# Antibody substitutions against a Bacillota sigma-70 region 4 subfamily protein

Target sequence: MTDDILYRRYLGGDEDSLSALMERHGDKLTLYLDGCLHDLHESEDLMIEVFAYLIAKQPRIRDGGFRAYLYRSARRPTASAPRCGNTTGRAAGLGSC

Starting Fv, with heavy (HC) and light (LC) chains each numbered sequentially: VH: QVQLLESGAVLARPGTSVKISCKASGFDITKYVMHWVKQRPGQGLEWIGGNRPKTGQPMYDPKFQGRVTITADTSTSTVFMELSSLRSEDTAVYYCAREEDGTLAYWGQGTLVTVSS VL: DIQMTQSPSSLSASVGDRVTITCKASQDINDWLSWYQQKPEKAPKSLIYYTNKLQDGVPSRFSGSGSGTDYTLTISSLQPEDFATYYCLQLLSYPFTFGGGTKVEIK

Modelled complex:
Amino acid sequence: MTDDILYRRYLGGDEDSLSALMERHGDKLTLYLDGCLHDLHESEDLMIEVFAYLIAKQPRIRDGGFRAYLYRSARRPTASAPRCGNTTGRAAGLGSC
Amino acid sequence: QVQLLESGAVLARPGTSVKISCKASGFDITKYVMHWVKQRPGQGLEWIGGNRPKTGQPMYDPKFQGRVTITADTSTSTVFMELSSLRSEDTAVYYCAREEDGTLAYWGQGTLVTVSS
Amino acid sequence: DIQMTQSPSSLSASVGDRVTITCKASQDINDWLSWYQQKPEKAPKSLIYYTNKLQDGVPSRFSGSGSGTDYTLTISSLQPEDFATYYCLQLLSYPFTFGGGTKVEIK
């Protein structure tokens, strides 16, 4: 089942479909962020915050765009500290995409 | 097997309230967002709002905000729409619908609400 | 709010004709567009979701296309049972908004 189908099911009310997306992408996203932040704990927190944003805002994402949206959301700089990868500048807009 | 059965037609006076229901069968209502859609006689479809029964989260069109309340009772698999301060322009058929795959995939039969002077 | 402008408001066509109906959104809706058919005294029926995906049981003469702000429903060869009013709906953001409808009548 594709990411697009799972996410549309989540938007349509199926909470288990979001859990499936987090299971599929969570570790990979965390490892990607750890490559940037060099802090696994911070990377796990950021990954969790990205999925919490999906719960809070339920953004409609173009088909084929879920993975890119997820990674863009995780890399978005904070409002007060421009982020350039491997710094303490978490995405200021975490939960803002 | 999926069915949405709405409550019967209502005749109401202006200024009163109406509460109509949508009974779901053949599926678990807590896995779906449920919506209400209005259609005045001879006119088009208008989205009113919805409810995510798993969390209880409602959504409303601002045009109805403050007059409409959409709730769900998961124990009876039923979604409700209550509309208050009824006016003549509230005379319409009201449909419940289940969202799935980026569409309103299943619809109730509609409930006629008539507001008369 | 996203406004949906549907055209034409009505049309007359013969059996076998190719029919096109358009919806224009006031902003990019990222393909979050669905189409519905409604016959008199009946609930709407979902035809197409996410711009171009056919709902189960919908005949292949129905197709959807478009992107950005411009979306089209096409009936390749109109049949007698296709007499209905057709609506688009954007599902990009709340409030969800329908187009004004297109009544298709047989000439």

All structures and outcomes described here were predicted by computation, and none was measured.

## Trial 1: HC Val33→Tyr and LC Leu92→Asp

HC Val33→Tyr with LC Leu92→Asp was predicted to weaken binding greatly. Val33, in CDR-H1, had rested against target Gly12 and shared a backbone hydrogen bond with it, while Leu92, in CDR-L3, only grazed target Arg60. The variant could not be placed reliably. Tyrosine may have been too bulky for so close an approach, and the starting design remained the reference.

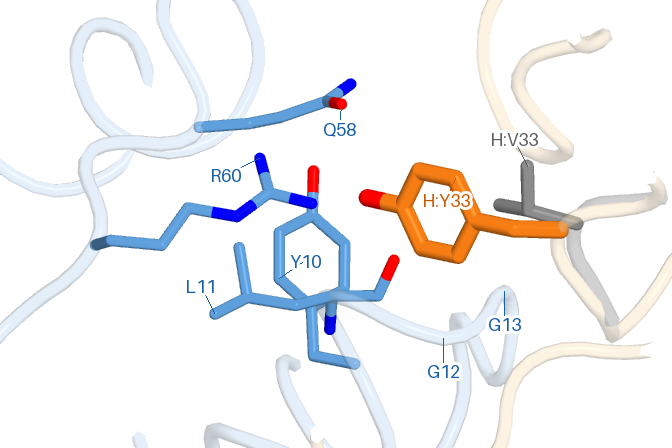
HC Val33→Tyr overlaid on the earlier pose near target Leu11, Gly12 and Gly13, with the old side chain gray, the new one orange and target residues blue. Each close-up shows one of several predicted models, with close polar atoms joined by dashes; only those that persist from model to model count as bonds in the text.

## Trial 2: HC Thr30→Tyr, HC Tyr32→Asp and LC Phe96→Leu

Combining HC Thr30→Tyr, HC Tyr32→Asp and LC Phe96→Leu gave a far poorer predicted binder. The original residues made only glancing contacts, the HC pair around target Gly12 and Gly13, and Phe96 with target Arg60. Such contacts hardly explained the loss of a credible pose, although the two aromatic rings may have supported the binding loops.

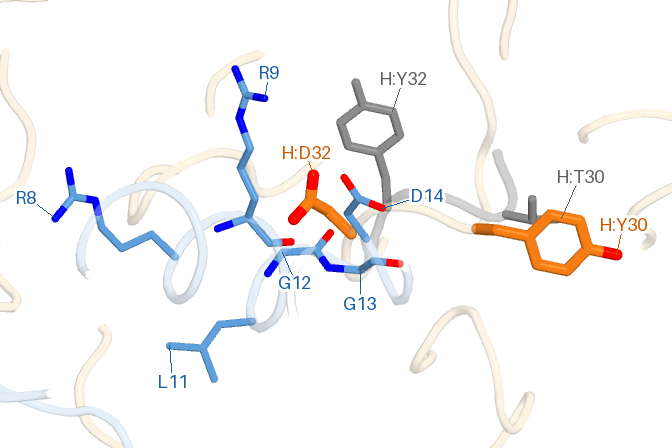
HC Tyr32→Asp and Thr30→Tyr overlaid on the earlier pose near target Gly12, Gly13 and Asp14.

## Trial 3: LC Leu92→Tyr

With LC Leu92→Tyr, predicted binding was stronger. Tyrosine packed against target Arg60, which leucine had merely brushed, plausibly because a flat ring offers arginine a broad surface. HC Thr55 also gained contact with target Glu15. Despite some lost contacts, including the salt bridge from LC Lys53 to target Asp63, this variant became the reference.

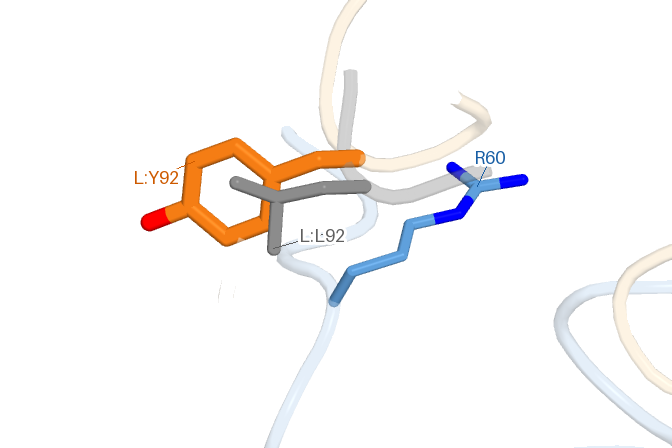
LC Leu92→Tyr beside target Arg60.

## Trial 4: HC Lys54→Arg and HC Pro58→Thr

The CDR-H2 substitutions Lys54→Arg and Pro58→Thr were together expected to enhance affinity. Arginine kept lysine's packing against target Glu15 and added a salt bridge to neighboring Asp16, complementing this acidic stretch of helix. Neither residue at HC 58 made lasting target contact. The bridge was the likelier explanation, though a change in loop shape could have contributed. Both substitutions were carried forward.

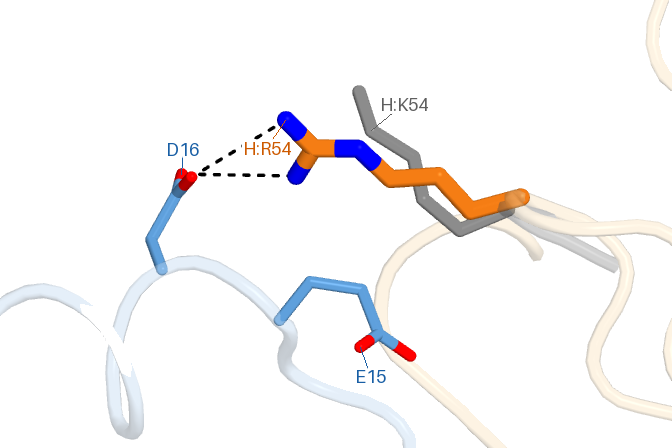
HC Lys54→Arg beside target Glu15 and Asp16.

## Trial 5: LC Leu91→Trp

LC Leu91→Trp, in CDR-L3, was predicted to weaken binding. Both residues hydrogen-bonded to target Arg60 through their backbone, so the large indole added nothing there. Elsewhere, HC Arg52 gained a hydrogen bond to target Gln58 and HC Thr55 lost contact with target Glu15, perhaps reflecting a shift to accommodate the bulk. Leucine was retained.

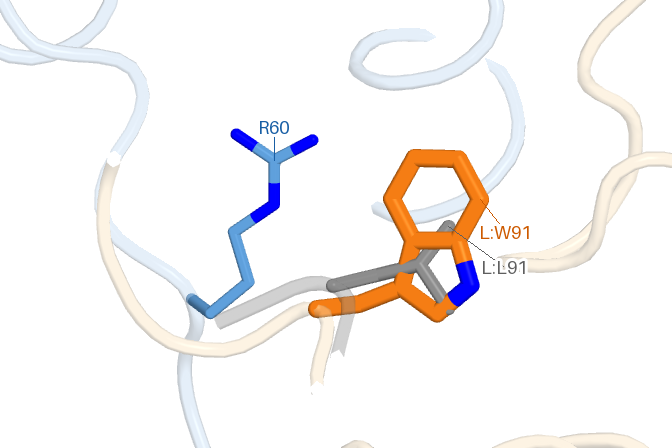
LC Leu91→Trp beside target Arg60.

## Trial 6: HC Gly102→Ala, LC Trp32→Tyr and LC Tyr92→Asp

HC Gly102→Ala, LC Trp32→Tyr and LC Tyr92→Asp jointly produced a better predicted binder, which became the reference. In CDR-L1, Tyr32 preserved tryptophan's packing against target Arg8, Leu11 and Arg60 and its hydrogen bond to the Ile61 backbone, while also packing against Ile61. Ala102, in CDR-H3, came into light contact with target Arg8.

Asp92 gave up the packing against target Arg60, although its charge may have suited the basic surroundings. No single substitution could be credited, but the presence of Asp92 here made HC Tyr33 the likelier source of trouble in trial 1.

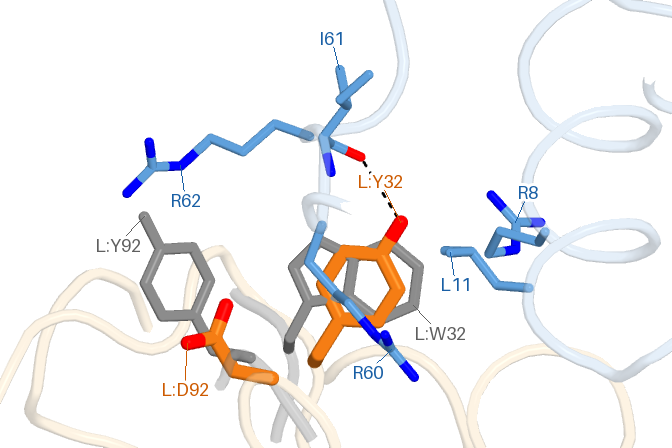
LC Trp32→Tyr and Tyr92→Asp near target Arg8, Leu11, Arg60, Ile61 and Arg62.

## Trial 7: HC Thr30→Arg, LC Asn30→Asp and LC Tyr32→Pro

Predicted binding was much weaker after HC Thr30→Arg, LC Asn30→Asp and LC Tyr32→Pro, and no dependable pose emerged. Thr30 had been peripheral, whereas Asn30 had packed against and hydrogen-bonded to target Arg62. Proline could supply neither the aromatic surface nor the hydroxyl of Tyr32, making it a likely contributor.

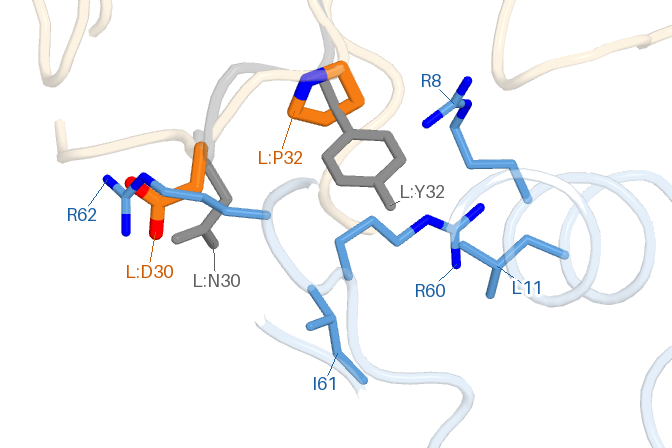
LC Tyr32→Pro and Asn30→Asp overlaid on the earlier pose near target Arg8, Leu11, Arg60, Ile61 and Arg62.

## Trial 8: HC Asp101→Tyr and LC Tyr32→Leu

Pairing HC Asp101→Tyr with LC Tyr32→Leu was expected to reduce affinity sharply. The binding mode became uncertain. Tyrosine lacked the charge for the salt bridge between Asp101, in CDR-H3, and target Arg8, while leucine lacked Tyr32's ring and its means of hydrogen-bonding to the target Ile61 backbone. Either loss could have been responsible.

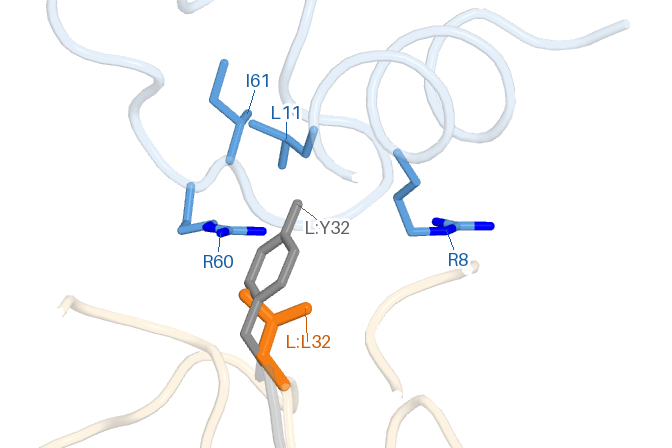
LC Tyr32→Leu near target Arg8, Leu11, Arg60 and Ile61.

## Trial 9: HC Glu99→Arg

The charge reversal HC Glu99→Arg, in CDR-H3, was predicted to be damaging. Arginine kept the contact with target Gly12 and reached Leu11, but LC Tyr32 no longer packed against target Ile61. Glu99 had formed a salt bridge with target Arg60 in the starting design, so a positive charge was probably ill suited to this spot.

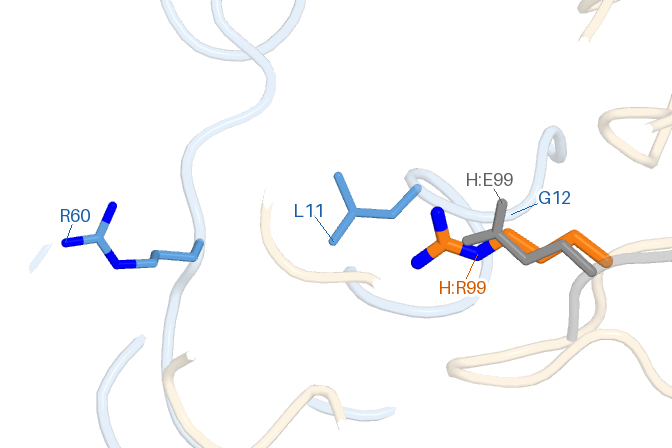
HC Glu99→Arg near target Leu11, Gly12 and Arg60.

## Trial 10: LC Asp28→Tyr and LC Asp31→Glu

LC Asp28→Tyr with LC Asp31→Glu yielded a poorer predicted binder. The salt bridge to target Arg62 moved along CDR-L1: Tyr28 made no persistent contact, and the longer Glu31 took over the pairing. LC Asn30 also lost its hydrogen bond to that arginine. The new bridge apparently did not replace the original arrangement.

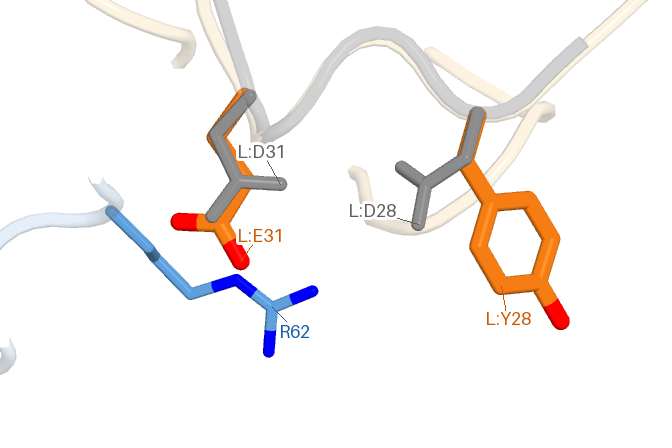
LC Asp31→Glu and Asp28→Tyr near target Arg62.

## Trial 11: HC Arg54→Ile, HC Glu99→Arg and LC Lys53→Arg

HC Arg54→Ile, HC Glu99→Arg and LC Lys53→Arg were together expected to reduce affinity. Ile54 still packed against target Glu15 but could not bridge to Asp16, and Arg99 lay close to target Arg60. In CDR-L2, Arg53 formed a salt bridge with target Asp63, which lysine had only skimmed, but also approached target Arg8. Repulsion and the lost bridge may have outweighed the new contacts.

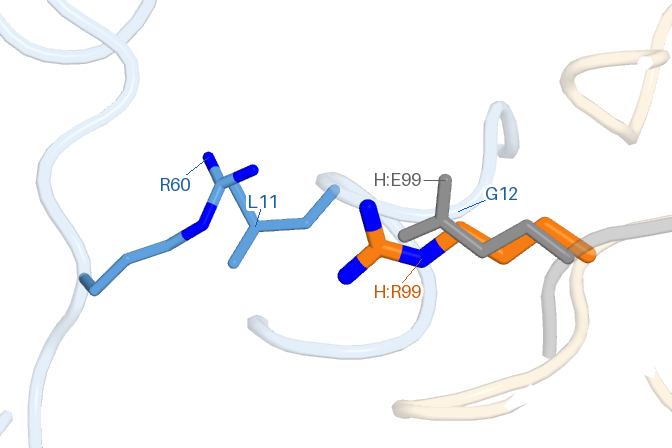
HC Glu99→Arg near target Leu11, Gly12 and Arg60.

## Trial 12: HC Arg54→Gln and LC Leu91→Gly

With HC Arg54→Gln and LC Leu91→Gly, predicted binding was weaker. Neutral glutamine, like isoleucine, maintained packing against target Glu15 without the Asp16 salt bridge. Gly91 kept the backbone hydrogen bond to target Arg60, though it may have loosened the loop. The result again suggested, without isolating it, a benefit from arginine at HC 54.

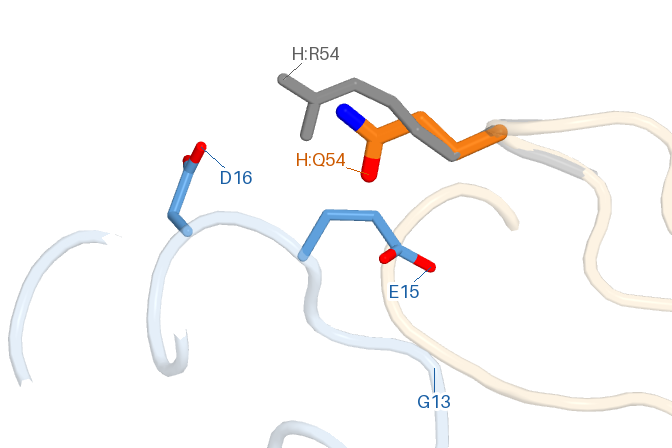
HC Arg54→Gln near target Gly13, Glu15 and Asp16.

## Trial 13: LC Tyr50→His

LC Tyr50→His, in CDR-L2, was predicted to weaken binding. Both rings packed against target Arg8 and Asp63. Histidine also hydrogen-bonded to Asp63, but no longer to its backbone, suggesting that tyrosine's longer reach fitted better.

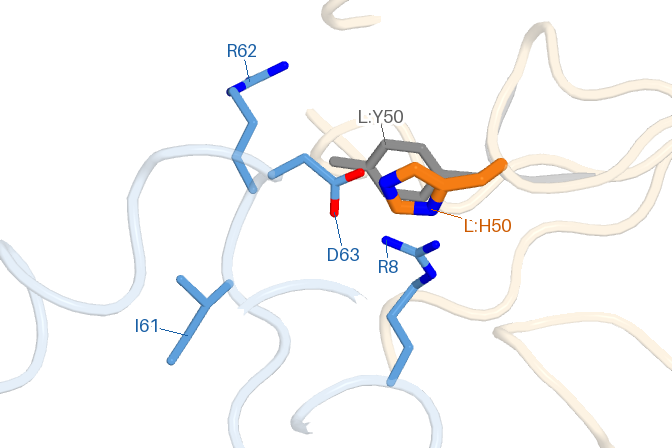
LC Tyr50→His near target Arg8, Ile61, Arg62 and Asp63.

## Trial 14: HC Arg52→Tyr and LC Asp31→Asn

A much poorer predicted binder resulted from HC Arg52→Tyr with LC Asp31→Asn, and its position on the target was unresolved. Arg52, in CDR-H2, had hydrogen-bonded to the backbone of target Tyr10 and Leu11 and formed a salt bridge with Glu15. Tyrosine could not reproduce that network, which probably mattered more than Asp31's marginal contact with target Arg62.

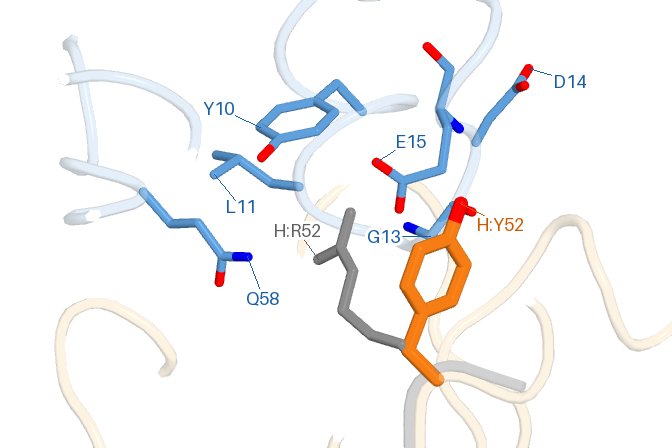
HC Arg52→Tyr overlaid on the earlier pose near target Tyr10, Leu11 and Glu15.

## Trial 15: LC Tyr50→Lys

LC Tyr50→Lys was predicted to be severely damaging. Lysine formed a salt bridge with target Asp63 but lost the hydrogen bond to its backbone and brought a positive charge against target Arg8. LC Tyr32 also lost its packing against target Ile61. Losing the ring and adding repulsion could explain why lysine fared worse than histidine.

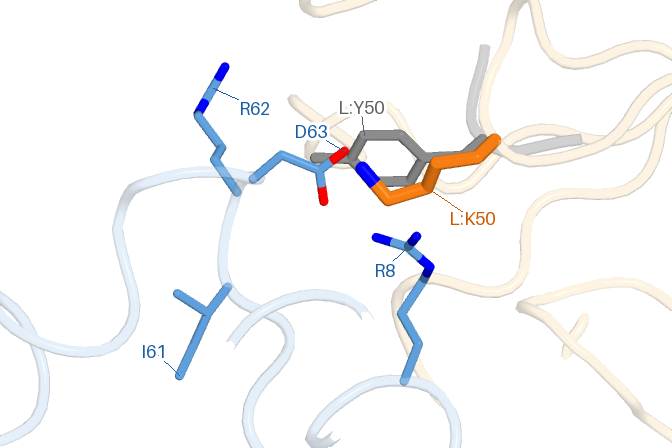
LC Tyr50→Lys near target Arg8, Ile61, Arg62 and Asp63.

## The resulting design

The best design was that of trial 6, carrying HC Arg54, Thr58 and Ala102 with LC Tyr32 and Asp92. Its interface was modelled with confidence, and its predicted binding was far stronger than that of the starting design.

Final sequence: VH: QVQLLESGAVLARPGTSVKISCKASGFDITKYVMHWVKQRPGQGLEWIGGNRPRTGQTMYDPKFQGRVTITADTSTSTVFMELSSLRSEDTAVYYCAREEDATLAYWGQGTLVTVSS VL: DIQMTQSPSSLSASVGDRVTITCKASQDINDYLSWYQQKPEKAPKSLIYYTNKLQDGVPSRFSGSGSGTDYTLTISSLQPEDFATYYCLQLDSYPFTFGGGTKVEIK

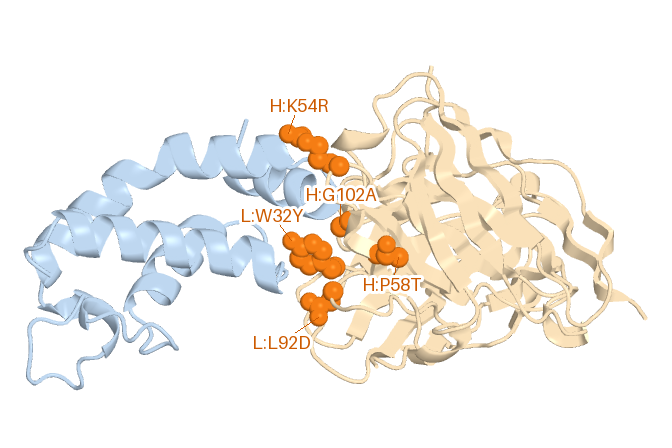
The final complex, with the target pale blue, the binder pale orange and side chains that differ from the start shown as orange spheres.

## What the target wants from a binder

The predictions favored an aromatic hydrogen-bond donor at LC 32, lying among target Arg8, Leu11, Arg60 and Ile61, and tyrosine at LC 50, spanning target Arg8 and Asp63. On the heavy chain, they favored Arg52 and Arg54 facing target Glu15 and Asp16, and compact Val33 against target Gly12. The target's arginines were best met by acidic or polar partners: HC Asp101 at Arg8, LC Asp28 and Asn30 at Arg62, and HC Glu99 near Arg60. Several of these preferences rested on combined substitutions and were correspondingly less certain.

The predictions disfavored added positive charge near target Arg8 or Arg60, nonaromatic residues at LC 32 or LC 50, and large rings at LC 91 and probably HC 33. A new salt bridge did not reliably help when it displaced existing hydrogen bonds or put like charges together.